# Mutating an antibody Fv against CyaY

The target was the bacterial iron donor protein CyaY: MMDEARYNQLVAAVFKRMLAAADAIDPDVLEAESTGDMLTLTARSREKCIVNTQRAVKQIWVAGQGQGIHFGYDEATGTWLDDKGRGLELFRFVAEVVHHISDVDFVYPS

The starting Fv, numbered sequentially along each chain: VH: QVQLVQSGAEVKKPGASVKVSCKAFGYTFTGYYMHWVRQAPGQGLEWVGWIDPSSGKTNYAQKFQGRVTMTRDTSISTAYMELSRLRSDDTAVYYCARIQLLFGYEGIWGQGTMVTVSS VL: DIQMTQSPSSVSASVGDRVTIACRASESIDNYLNWYQQRPGKAPQLLIYAASNLQSGVPSRFSGSGSGTDFTLTINSLQPEDFATYYCQQLDEVPFTFGGGTKLEIK

Predicted structure:
Amino acid sequence: MMDEARYNQLVAAVFKRMLAAADAIDPDVLEAESTGDMLTLTARSREKCIVNTQRAVKQIWVAGQGQGIHFGYDEATGTWLDDKGRGLELFRFVAEVVHHISDVDFVYPS
Amino acid sequence: QVQLVQSGAEVKKPGASVKVSCKAFGYTFTGYYMHWVRQAPGQGLEWVGWIDPSSGKTNYAQKFQGRVTMTRDTSISTAYMELSRLRSDDTAVYYCARIQLLFGYEGIWGQGTMVTVSS
Amino acid sequence: DIQMTQSPSSVSASVGDRVTIACRASESIDNYLNWYQQRPGKAPQLLIYAASNLQSGVPSRFSGSGSGTDFTLTINSLQPEDFATYYCQQLDEVPFTFGGGTKLEIK
């Protein structure tokens, strides 16, 4: 299992990148709120995408549209993949949820 | 516009291998898993496995473990499935597919490749 | 592995009938279930994804319902082009297993 320091580093990079994408969007359209362990993206409709740490299992949990998906870090690809082999990637999935609830493109800075 | 185009029918003898190709058009090939599904004549659909084209990582149904190899060439947006030590009960149509799970993209199937294994 | 039990294995019906096809999972798959239609000699075509979402271009007479372990595909007013074989597939976890199929035949 990944050690805590590695996990903290990876999670910090995830939240930084998602917050940067959110900062490019009018907060009246999509509002971002963050703690050290949770990022909440709220659309005008009040629908939400929630990104939460799962430190005990070194995962990131994303909730949206009544579903929760657990993502684990795949060292071979350098990406966060769902834990059941569905082919869901964390950043793409969050962008798809945001588009669904807010009709805007959630674009990550390079 | 989104399309999967497979290689042509194959006739093989027992003990041989077959390699089926699947070329993707109209989408970012490395962004989605490619699934392989087969169907024996008059039978149902059977999941063979998937490949992640970005990493080459694979997952095979246990029945095929040790006999199937899935690969891809990202420069030509093409996935491959190779099945070795063929038996007559491997006679089937083999499909590649991008399978829609939730919202956000279109699921699409290739046209199928008939593989016939006979003495 | 998650087993998908599809029933009935075949059904005989007339144009205009309402037909219901069932799919049961051996453990909860939440709503990760697709329904496919397959006409003879053709690749399967997606009808419904995530248990209840109608794929673009699919007629509104098709509907899906259910979550957890029990799922239903309904055709409300059967048309001649609907005589085909129908499959469910779970997409909760690998291996992504299919039901055994339901052949819908003209009476």

None of these antibodies was made or assayed, and every structure and binding effect is a prediction.

## 1. Light Asn31

The first mutant changed light asparagine 31 to phenylalanine in CDR-L1, where the asparagine only grazed CyaY Gln67. Predicted binding was essentially unchanged, and the starting design remained the parent. The ring found no lasting partner, while light Val94 lost its backbone hydrogen bond to CyaY Lys84. Position 31 seemed peripheral in this pose.

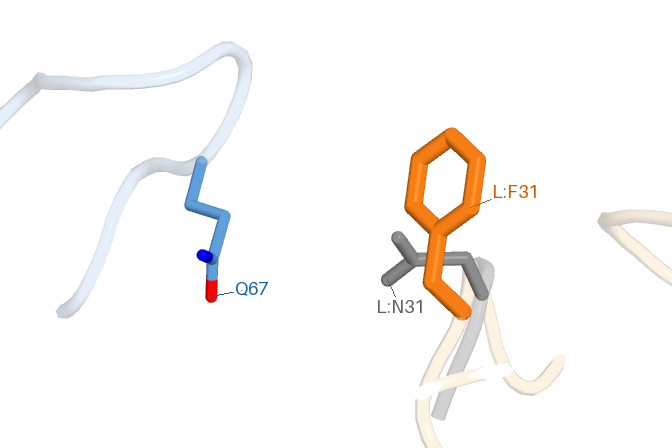
Light asparagine 31 to phenylalanine near CyaY Gln67, with the old side chain gray, the new one orange and the target blue. Only one of the repeated predictions is pictured each time, with dashes for its possible hydrogen bonds; a bond that most other predictions lack is treated as absent in the text.

## 2. Light Phe96

Next came light phenylalanine 96 to isoleucine, replacing a CDR-L3 ring that lay against Gly85 and Arg86 in a CyaY loop. The predicted loss was large, and the complex could not be modelled reliably. Since isoleucine is also hydrophobic, the ring's size and flat face probably mattered.

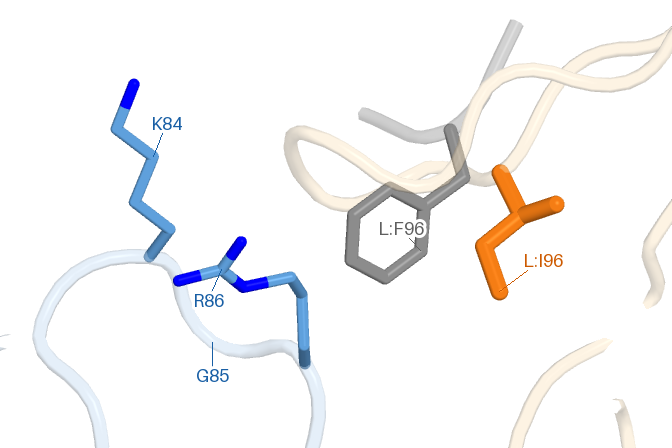
Light phenylalanine 96 to isoleucine beside CyaY Lys84, Gly85 and Arg86.

## 3. Heavy Tyr33, Asp52 and Ser55; light Phe96

This mutant combined heavy tyrosine 33 to tryptophan, aspartate 52 to glutamate and serine 55 to threonine with light phenylalanine 96 to proline. The tyrosine had touched CyaY Arg86 and Gly87, the serine Thr77, and the phenylalanine Gly85 and Arg86; the aspartate had no steady partner.

It underperformed badly in silico, with no dependable binding mode. Losing the light-chain ring may have been enough, though no mutation was isolated.

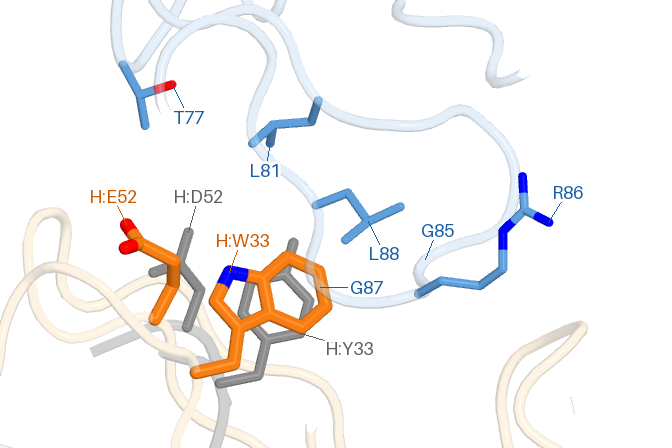
Heavy tyrosine 33 to tryptophan and aspartate 52 to glutamate near CyaY Leu81, Arg86 and Gly87.

## 4. Light Phe96

Light phenylalanine 96 to aspartate put an acid where the ring had met CyaY Gly85 and Arg86. The mutant was expected to be a far weaker binder, and its placement was uncertain. A charge complementary to the arginine was apparently no substitute for an aromatic surface.

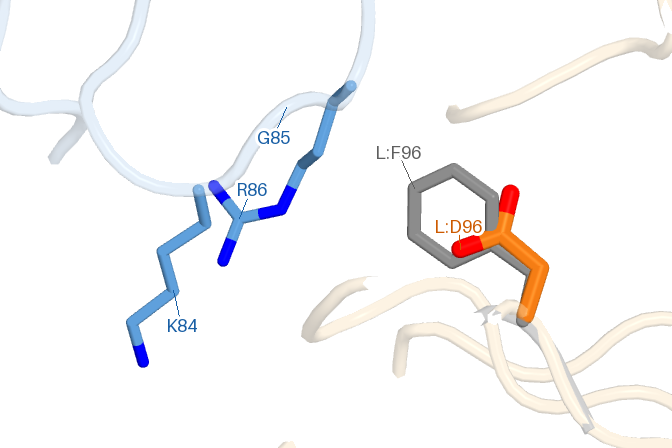
Light phenylalanine 96 to aspartate, laid onto the parent's pose, with CyaY Lys84, Gly85 and Arg86.

## 5. Heavy Trp50, Asp52 and Leu102; light Asp30

The mutations were heavy tryptophan 50 to histidine, aspartate 52 to tyrosine and leucine 102 to isoleucine, plus light aspartate 30 to threonine. The CDR-H2 tryptophan had covered CyaY Gly85 and hydrogen-bonded to its backbone. The leucine had brushed CyaY Phe93, and neither aspartate was engaged.

The result was a predicted loss. The histidine stayed on Gly85 without the hydrogen bond, the tyrosine reached CyaY Leu81, and the isoleucine met Arg92 and Glu96. Light Asp92 and Glu93 both let go of CyaY Lys84. A looser hold on that loop may have outweighed the new packing.

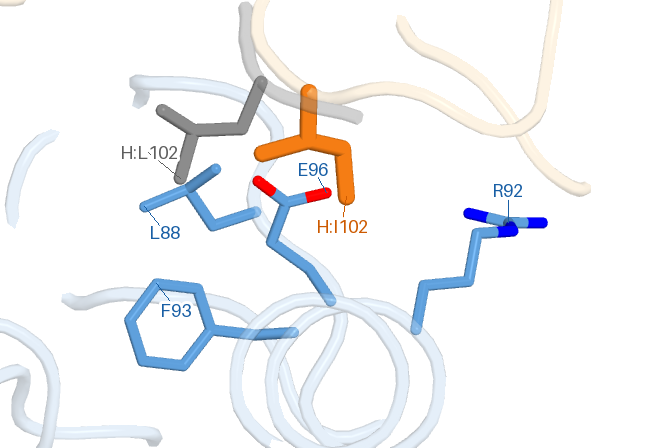
Heavy leucine 102 to isoleucine near CyaY Arg92, Phe93 and Glu96, with the parent laid onto the new pose.

## 6. Heavy Phe103; light Asn31, Tyr32 and Leu91

Heavy phenylalanine 103 to aspartate came with light asparagine 31 to histidine, tyrosine 32 to valine and leucine 91 to aspartate. The phenylalanine had rested on CyaY Gln65 and Val97, and the asparagine lay near Gln67. The tyrosine and the leucine's backbone had both held CyaY Arg86.

By the model, this mutant was much less likely to bind, and no convincing complex emerged. Removing aromatic rings from separate patches was a plausible cause.

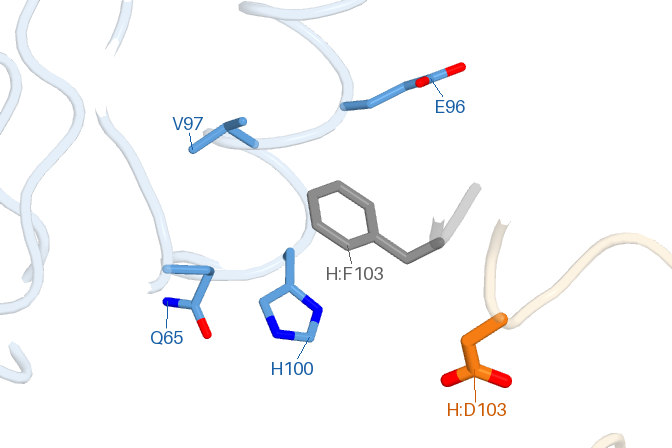
Heavy phenylalanine 103 to aspartate, laid onto the parent's pose, with CyaY Gln65, Glu96, Val97 and His100.

## 7. Heavy Tyr33, Trp50 and Leu101; light Phe96

Here heavy tyrosine 33 to asparagine, tryptophan 50 to serine and leucine 101 to tryptophan joined light phenylalanine 96 to serine. Between them, the old residues had enclosed CyaY Gly85 through Leu88. The set was predicted to impair binding severely and gave no trustworthy pose. Small polar side chains probably could not replace the aromatic walls around the loop.

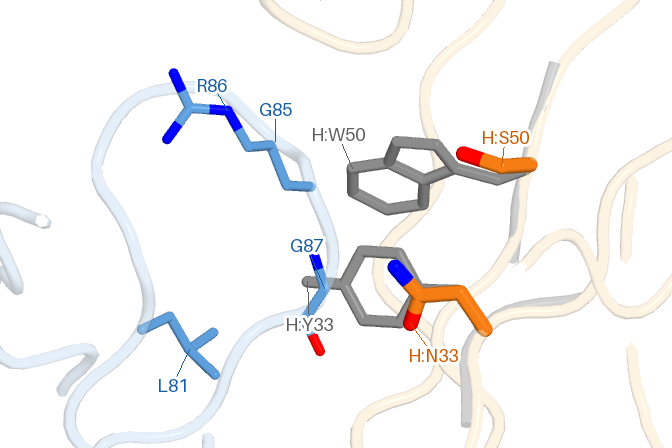
Heavy tyrosine 33 to asparagine and tryptophan 50 to serine, laid onto the parent's pose, with CyaY Gly85, Arg86 and Gly87.

## 8. Heavy Gly31, Tyr33 and Gly104; light Leu91

This mutant carried heavy glycine 31 to alanine, tyrosine 33 to arginine and glycine 104 to tyrosine, with light leucine 91 to isoleucine. The backbones of heavy Gly31 and light Leu91 had bonded to CyaY Arg92 and Arg86, respectively. Heavy Tyr33 had lain on Arg86 and Gly87, and heavy Gly104 was free.

It was expected to be a weaker binder. The backbone bonds survived and heavy Tyr104 reached CyaY Glu96 and Val97, but heavy Arg33 kept only Gly87, and light Phe96 left Gly85. A positive charge so near CyaY Arg86 may have been unfavorable.

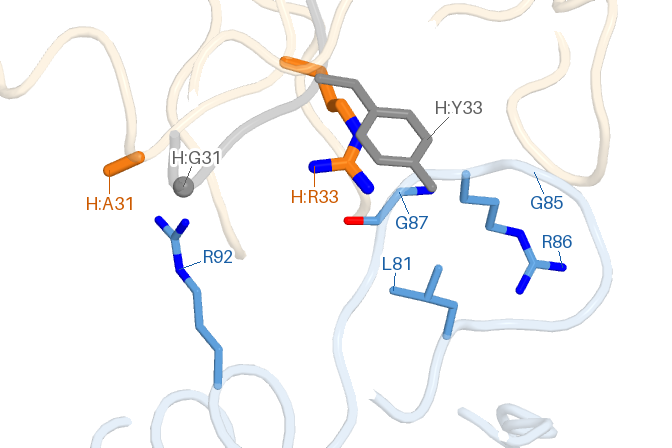
Heavy tyrosine 33 to arginine and glycine 31 to alanine near CyaY Arg86, Gly87 and Arg92.

## 9. Heavy Phe103

Heavy phenylalanine 103 to asparagine took a CDR-H3 ring away from CyaY Gln65 and Val97. The mutant performed about like the parent in silico and was not kept. The asparagine hydrogen-bonded to CyaY His100, while heavy Tyr32 engaged CyaY Arg92 and heavy Tyr105 met Glu96. These gains perhaps offset the lost packing.

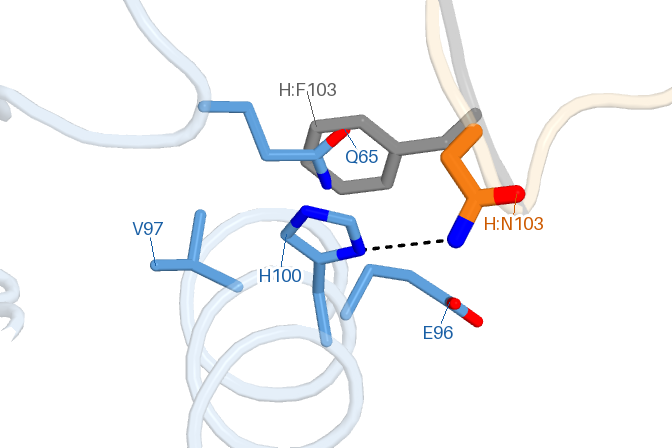
Heavy phenylalanine 103 to asparagine with CyaY Gln65, Val97 and His100.

## 10. Heavy Tyr33

Heavy tyrosine 33 to phenylalanine removed just the hydroxyl from the CDR-H1 ring on CyaY Arg86 and Gly87. The predicted gain was large, and this mutant became the parent.

The ring kept Gly87, which heavy Trp50 now also touched, but gave up Arg86, and light Phe96 left Gly85. CyaY Arg92 gained a salt bridge with heavy Asp52 and a hydrogen bond to the backbone of heavy Thr30. Without the hydroxyl, the heavy loops could presumably settle better against the helix bearing that arginine.

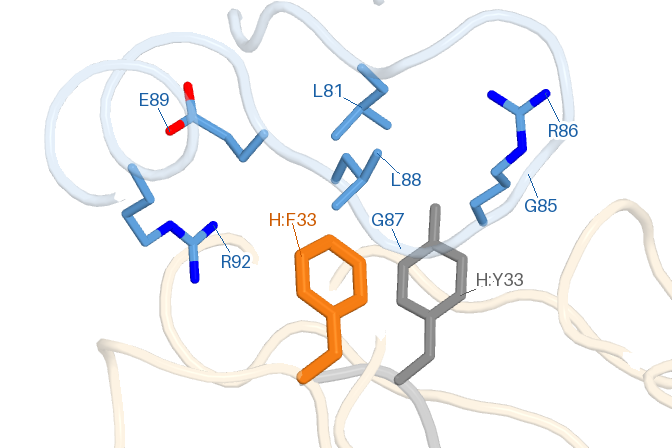
Heavy tyrosine 33 to phenylalanine among CyaY Arg86, Gly87, Glu89 and Arg92.

## 11. Heavy Asn59, Leu102 and Phe103; light Asn31

The new parent received heavy asparagine 59 to tyrosine, leucine 102 to isoleucine and phenylalanine 103 to serine, plus light asparagine 31 to glutamine. Heavy Asn59 had skimmed CyaY Gly85, and the phenylalanine now lay over Phe93, Glu96 and Val97. CyaY Gln67 had touched the leucine and hydrogen-bonded to light Asn31.

The mutant was far less likely to bind, by the model. The isoleucine shifted to CyaY Phe93 and Glu96 and the serine's backbone bonded to Gln65, but the tyrosine and glutamine found little to hold. The recently gained bonds to CyaY Arg92 disappeared, which probably contributed.

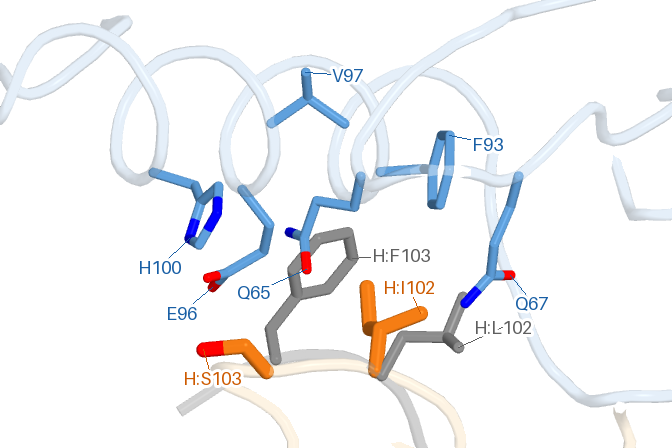
Heavy phenylalanine 103 to serine and leucine 102 to isoleucine near CyaY Gln65, Gln67, Phe93 and Glu96.

## 12. Heavy Leu101 and Glu106; light Leu91 and Val94

Heavy leucine 101 to isoleucine and glutamate 106 to phenylalanine were paired with light leucine 91 to valine and valine 94 to alanine. Heavy Leu101 had sat against CyaY Arg86 and Leu88, and the glutamate had no partner. Light Leu91 now only grazed Arg86, while light Val94 touched Gly85.

The mutant outperformed the parent in silico, and all four mutations were carried forward. Heavy Ile101 lay on the CyaY helix at Arg92, Phe93 and Glu96, and heavy Phe103 left the latter pair. Light Ala94 kept Gly85 and made a backbone-to-backbone hydrogen bond with CyaY Lys84, while heavy Asn59 bonded to the Gly85 backbone. Light Val91 stayed marginal and heavy Phe106 unengaged. A better fit to both helix and loop seemed likely, but no single mutation could be credited.

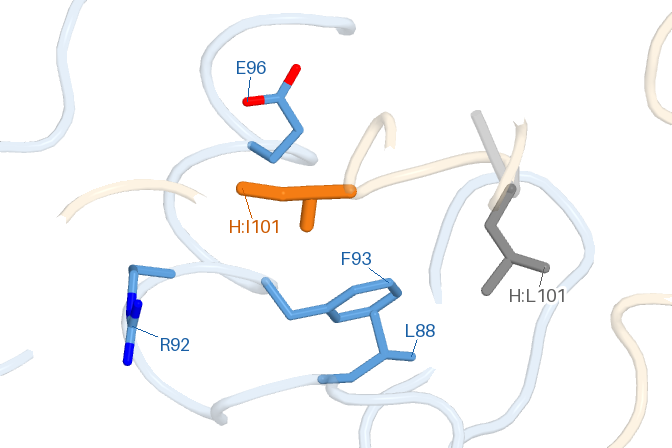
Heavy leucine 101 to isoleucine near CyaY Leu88, Arg92, Phe93 and Glu96, with the old binder laid onto the new pose.

## 13. Heavy Tyr32; light Asp92, Glu93 and Ala94

Heavy tyrosine 32 to phenylalanine accompanied light aspartate 92 to arginine, glutamate 93 to aspartate and alanine 94 to tyrosine. Heavy Tyr32 had scarcely reached CyaY Arg92. Light Asp92 had formed salt bridges with CyaY Lys84 and Arg86, the glutamate had touched Lys84, and the alanine had held Lys84 and Gly85.

A large predicted loss followed. The salt bridges vanished while the other contacts persisted, making the charge reversal beside this basic loop the leading suspect.

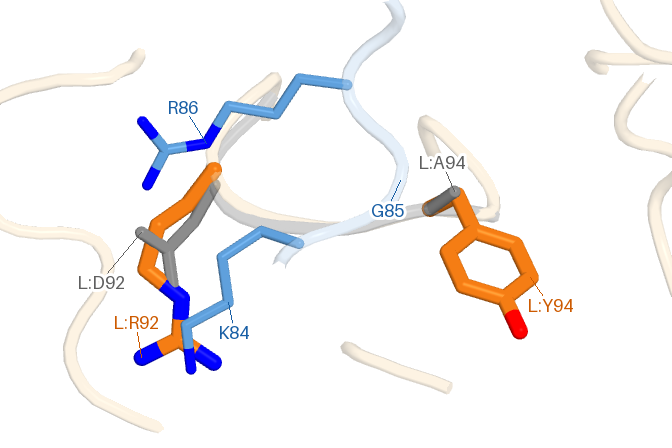
Light alanine 94 to tyrosine and aspartate 92 to arginine beside CyaY Lys84, Gly85 and Arg86.

## 14. Heavy His35, Ile101 and Leu102; light Phe96

This set comprised heavy histidine 35 to aspartate, isoleucine 101 to glutamate and leucine 102 to threonine, with light phenylalanine 96 to tryptophan. CyaY Arg86 had met the phenylalanine and, faintly, the histidine. The isoleucine had covered CyaY Arg92, Phe93 and Glu96, and the leucine Gln65, Phe93, Val97 and His100, with a backbone bond to Gln67.

The mutant was expected to be a much weaker binder. The tryptophan touched CyaY Gly85 and Arg86, and the glutamate and threonine both bonded to Glu96 through their backbones. However, the threonine no longer reached Val97 or His100. Reduced hydrophobic cover and an acid placed near CyaY Glu89 and Glu96 could explain the loss.

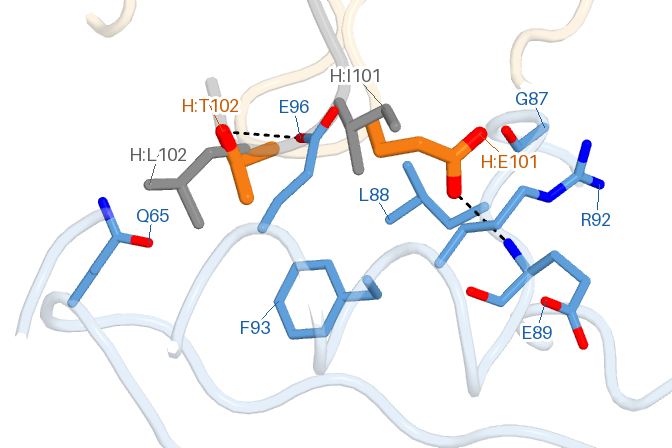
Heavy leucine 102 to threonine and isoleucine 101 to glutamate near CyaY Glu89, Arg92, Phe93 and Glu96.

## 15. Heavy Ser55, Ile101 and Leu102; light Ala94

The mutations were heavy serine 55 to tyrosine, isoleucine 101 to phenylalanine and leucine 102 to tyrosine, plus light alanine 94 to tyrosine. The serine had touched CyaY Thr77, the CDR-H3 pair the helix, and the alanine Lys84 and Gly85. Together they were predicted to impair binding greatly, leaving no reliable pose. So many added rings may have overfilled the interface.

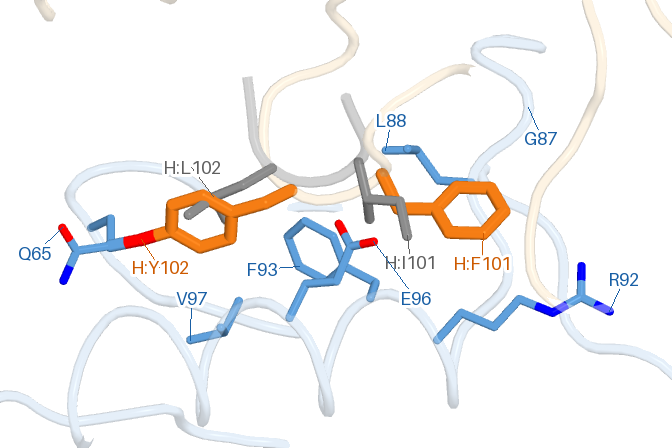
Heavy leucine 102 to tyrosine and isoleucine 101 to phenylalanine near CyaY Arg92, Phe93, Glu96 and Val97.

## 16. Light Tyr32

Light tyrosine 32 to phenylalanine altered a CDR-L1 residue that both lay against and hydrogen-bonded to CyaY Gln67 and Arg86. The change was about neutral in silico, so the parent stayed. The ring kept its packing without the hydrogen bonds, suggesting that they were worth little more than bonds to water.

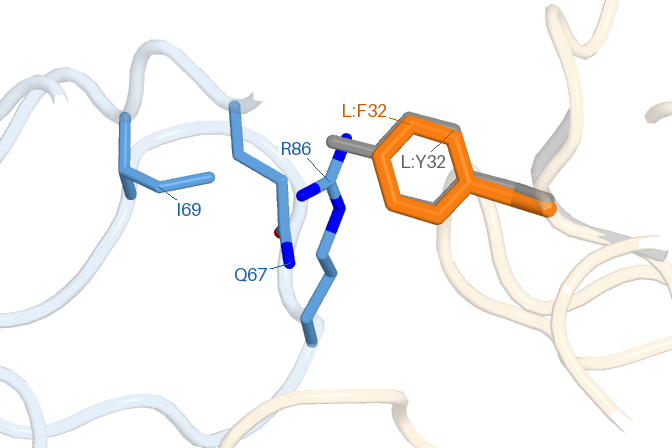
Light tyrosine 32 to phenylalanine with CyaY Gln67, Ile69 and Arg86.

## 17. Heavy Thr30

Heavy threonine 30 to tyrosine enlarged a CDR-H1 residue whose backbone bonded to CyaY Arg92. By the model, the mutant was about as likely to bind as the parent, which was retained. The bond persisted and the ring added no contact, so the side chain apparently mattered little.

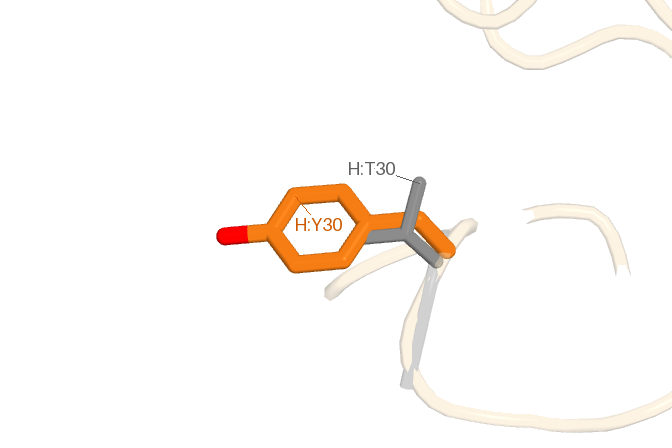
Heavy threonine 30 to tyrosine, with no CyaY residue close enough to draw.

## 18. Heavy Ile101

Heavy isoleucine 101 to phenylalanine, this time alone, replaced the side chain on CyaY Arg92, Phe93 and Glu96. It underperformed the parent in silico. The new residue kept those partners and added CyaY Leu88, Glu89 and a backbone bond to Glu96. Yet heavy Leu102 lost its bond to CyaY Gln67, heavy Phe103 left His100, and light Tyr32 lost its bond to Arg86. The larger ring seemed to gain its contacts by displacing its neighbors.

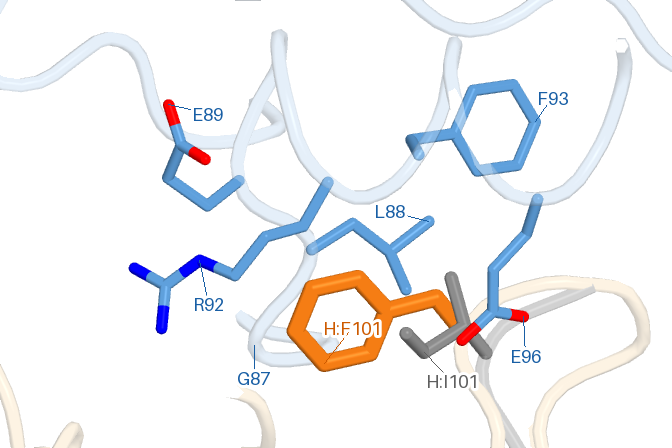
Heavy isoleucine 101 to phenylalanine among CyaY Leu88, Glu89, Arg92, Phe93 and Glu96.

## What CyaY wants from a binder

The best design was mutant 12, expected to be a far stronger binder than the start. It carried heavy Phe33, Ile101 and Phe106 with light Val91 and Ala94: VH: QVQLVQSGAEVKKPGASVKVSCKAFGYTFTGYFMHWVRQAPGQGLEWVGWIDPSSGKTNYAQKFQGRVTMTRDTSISTAYMELSRLRSDDTAVYYCARIQILFGYFGIWGQGTMVTVSS VL: DIQMTQSPSSVSASVGDRVTIACRASESIDNYLNWYQQRPGKAPQLLIYAASNLQSGVPSRFSGSGSGTDFTLTINSLQPEDFATYYCQQVDEAPFTFGGGTKLEIK

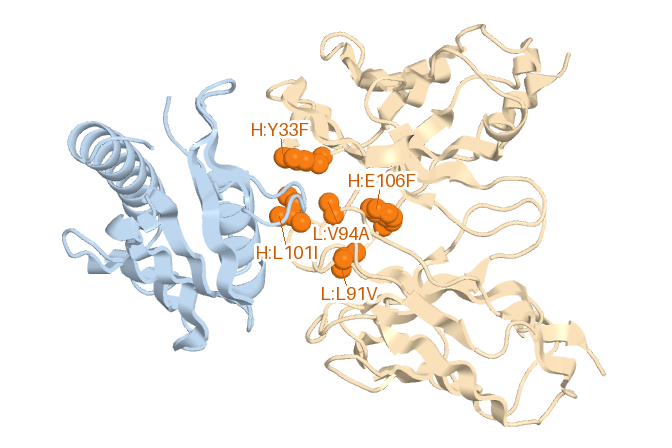
The final complex, with CyaY pale blue, the Fv pale orange and side chains that differ from the start as orange spheres.

The predictions favored an aromatic enclosure for the CyaY loop from Lys84 to Gly87, built from heavy Phe33 and Trp50 and light Tyr32 and Phe96. Single mutants gave the clearest evidence: phenylalanine was much preferred to tyrosine at heavy 33, and to isoleucine or aspartate at light 96, while light 32 accepted either ring. In the best model, light Asp92 paired with CyaY Lys84 and Arg86, heavy Asp52 with CyaY Arg92, and heavy Lys57 with CyaY Asp74.

On the CyaY helix from Arg92 to His100, the predictions favored medium-sized aliphatic side chains, isoleucine at heavy 101 and leucine at heavy 102. They disfavored phenylalanine at heavy 101, despite its wider reach. Less certainly, because the mutations came in groups, they argued against positive charge beside the basic loop, acidic or polar residues at heavy 101 and 102, and several bulky additions at once.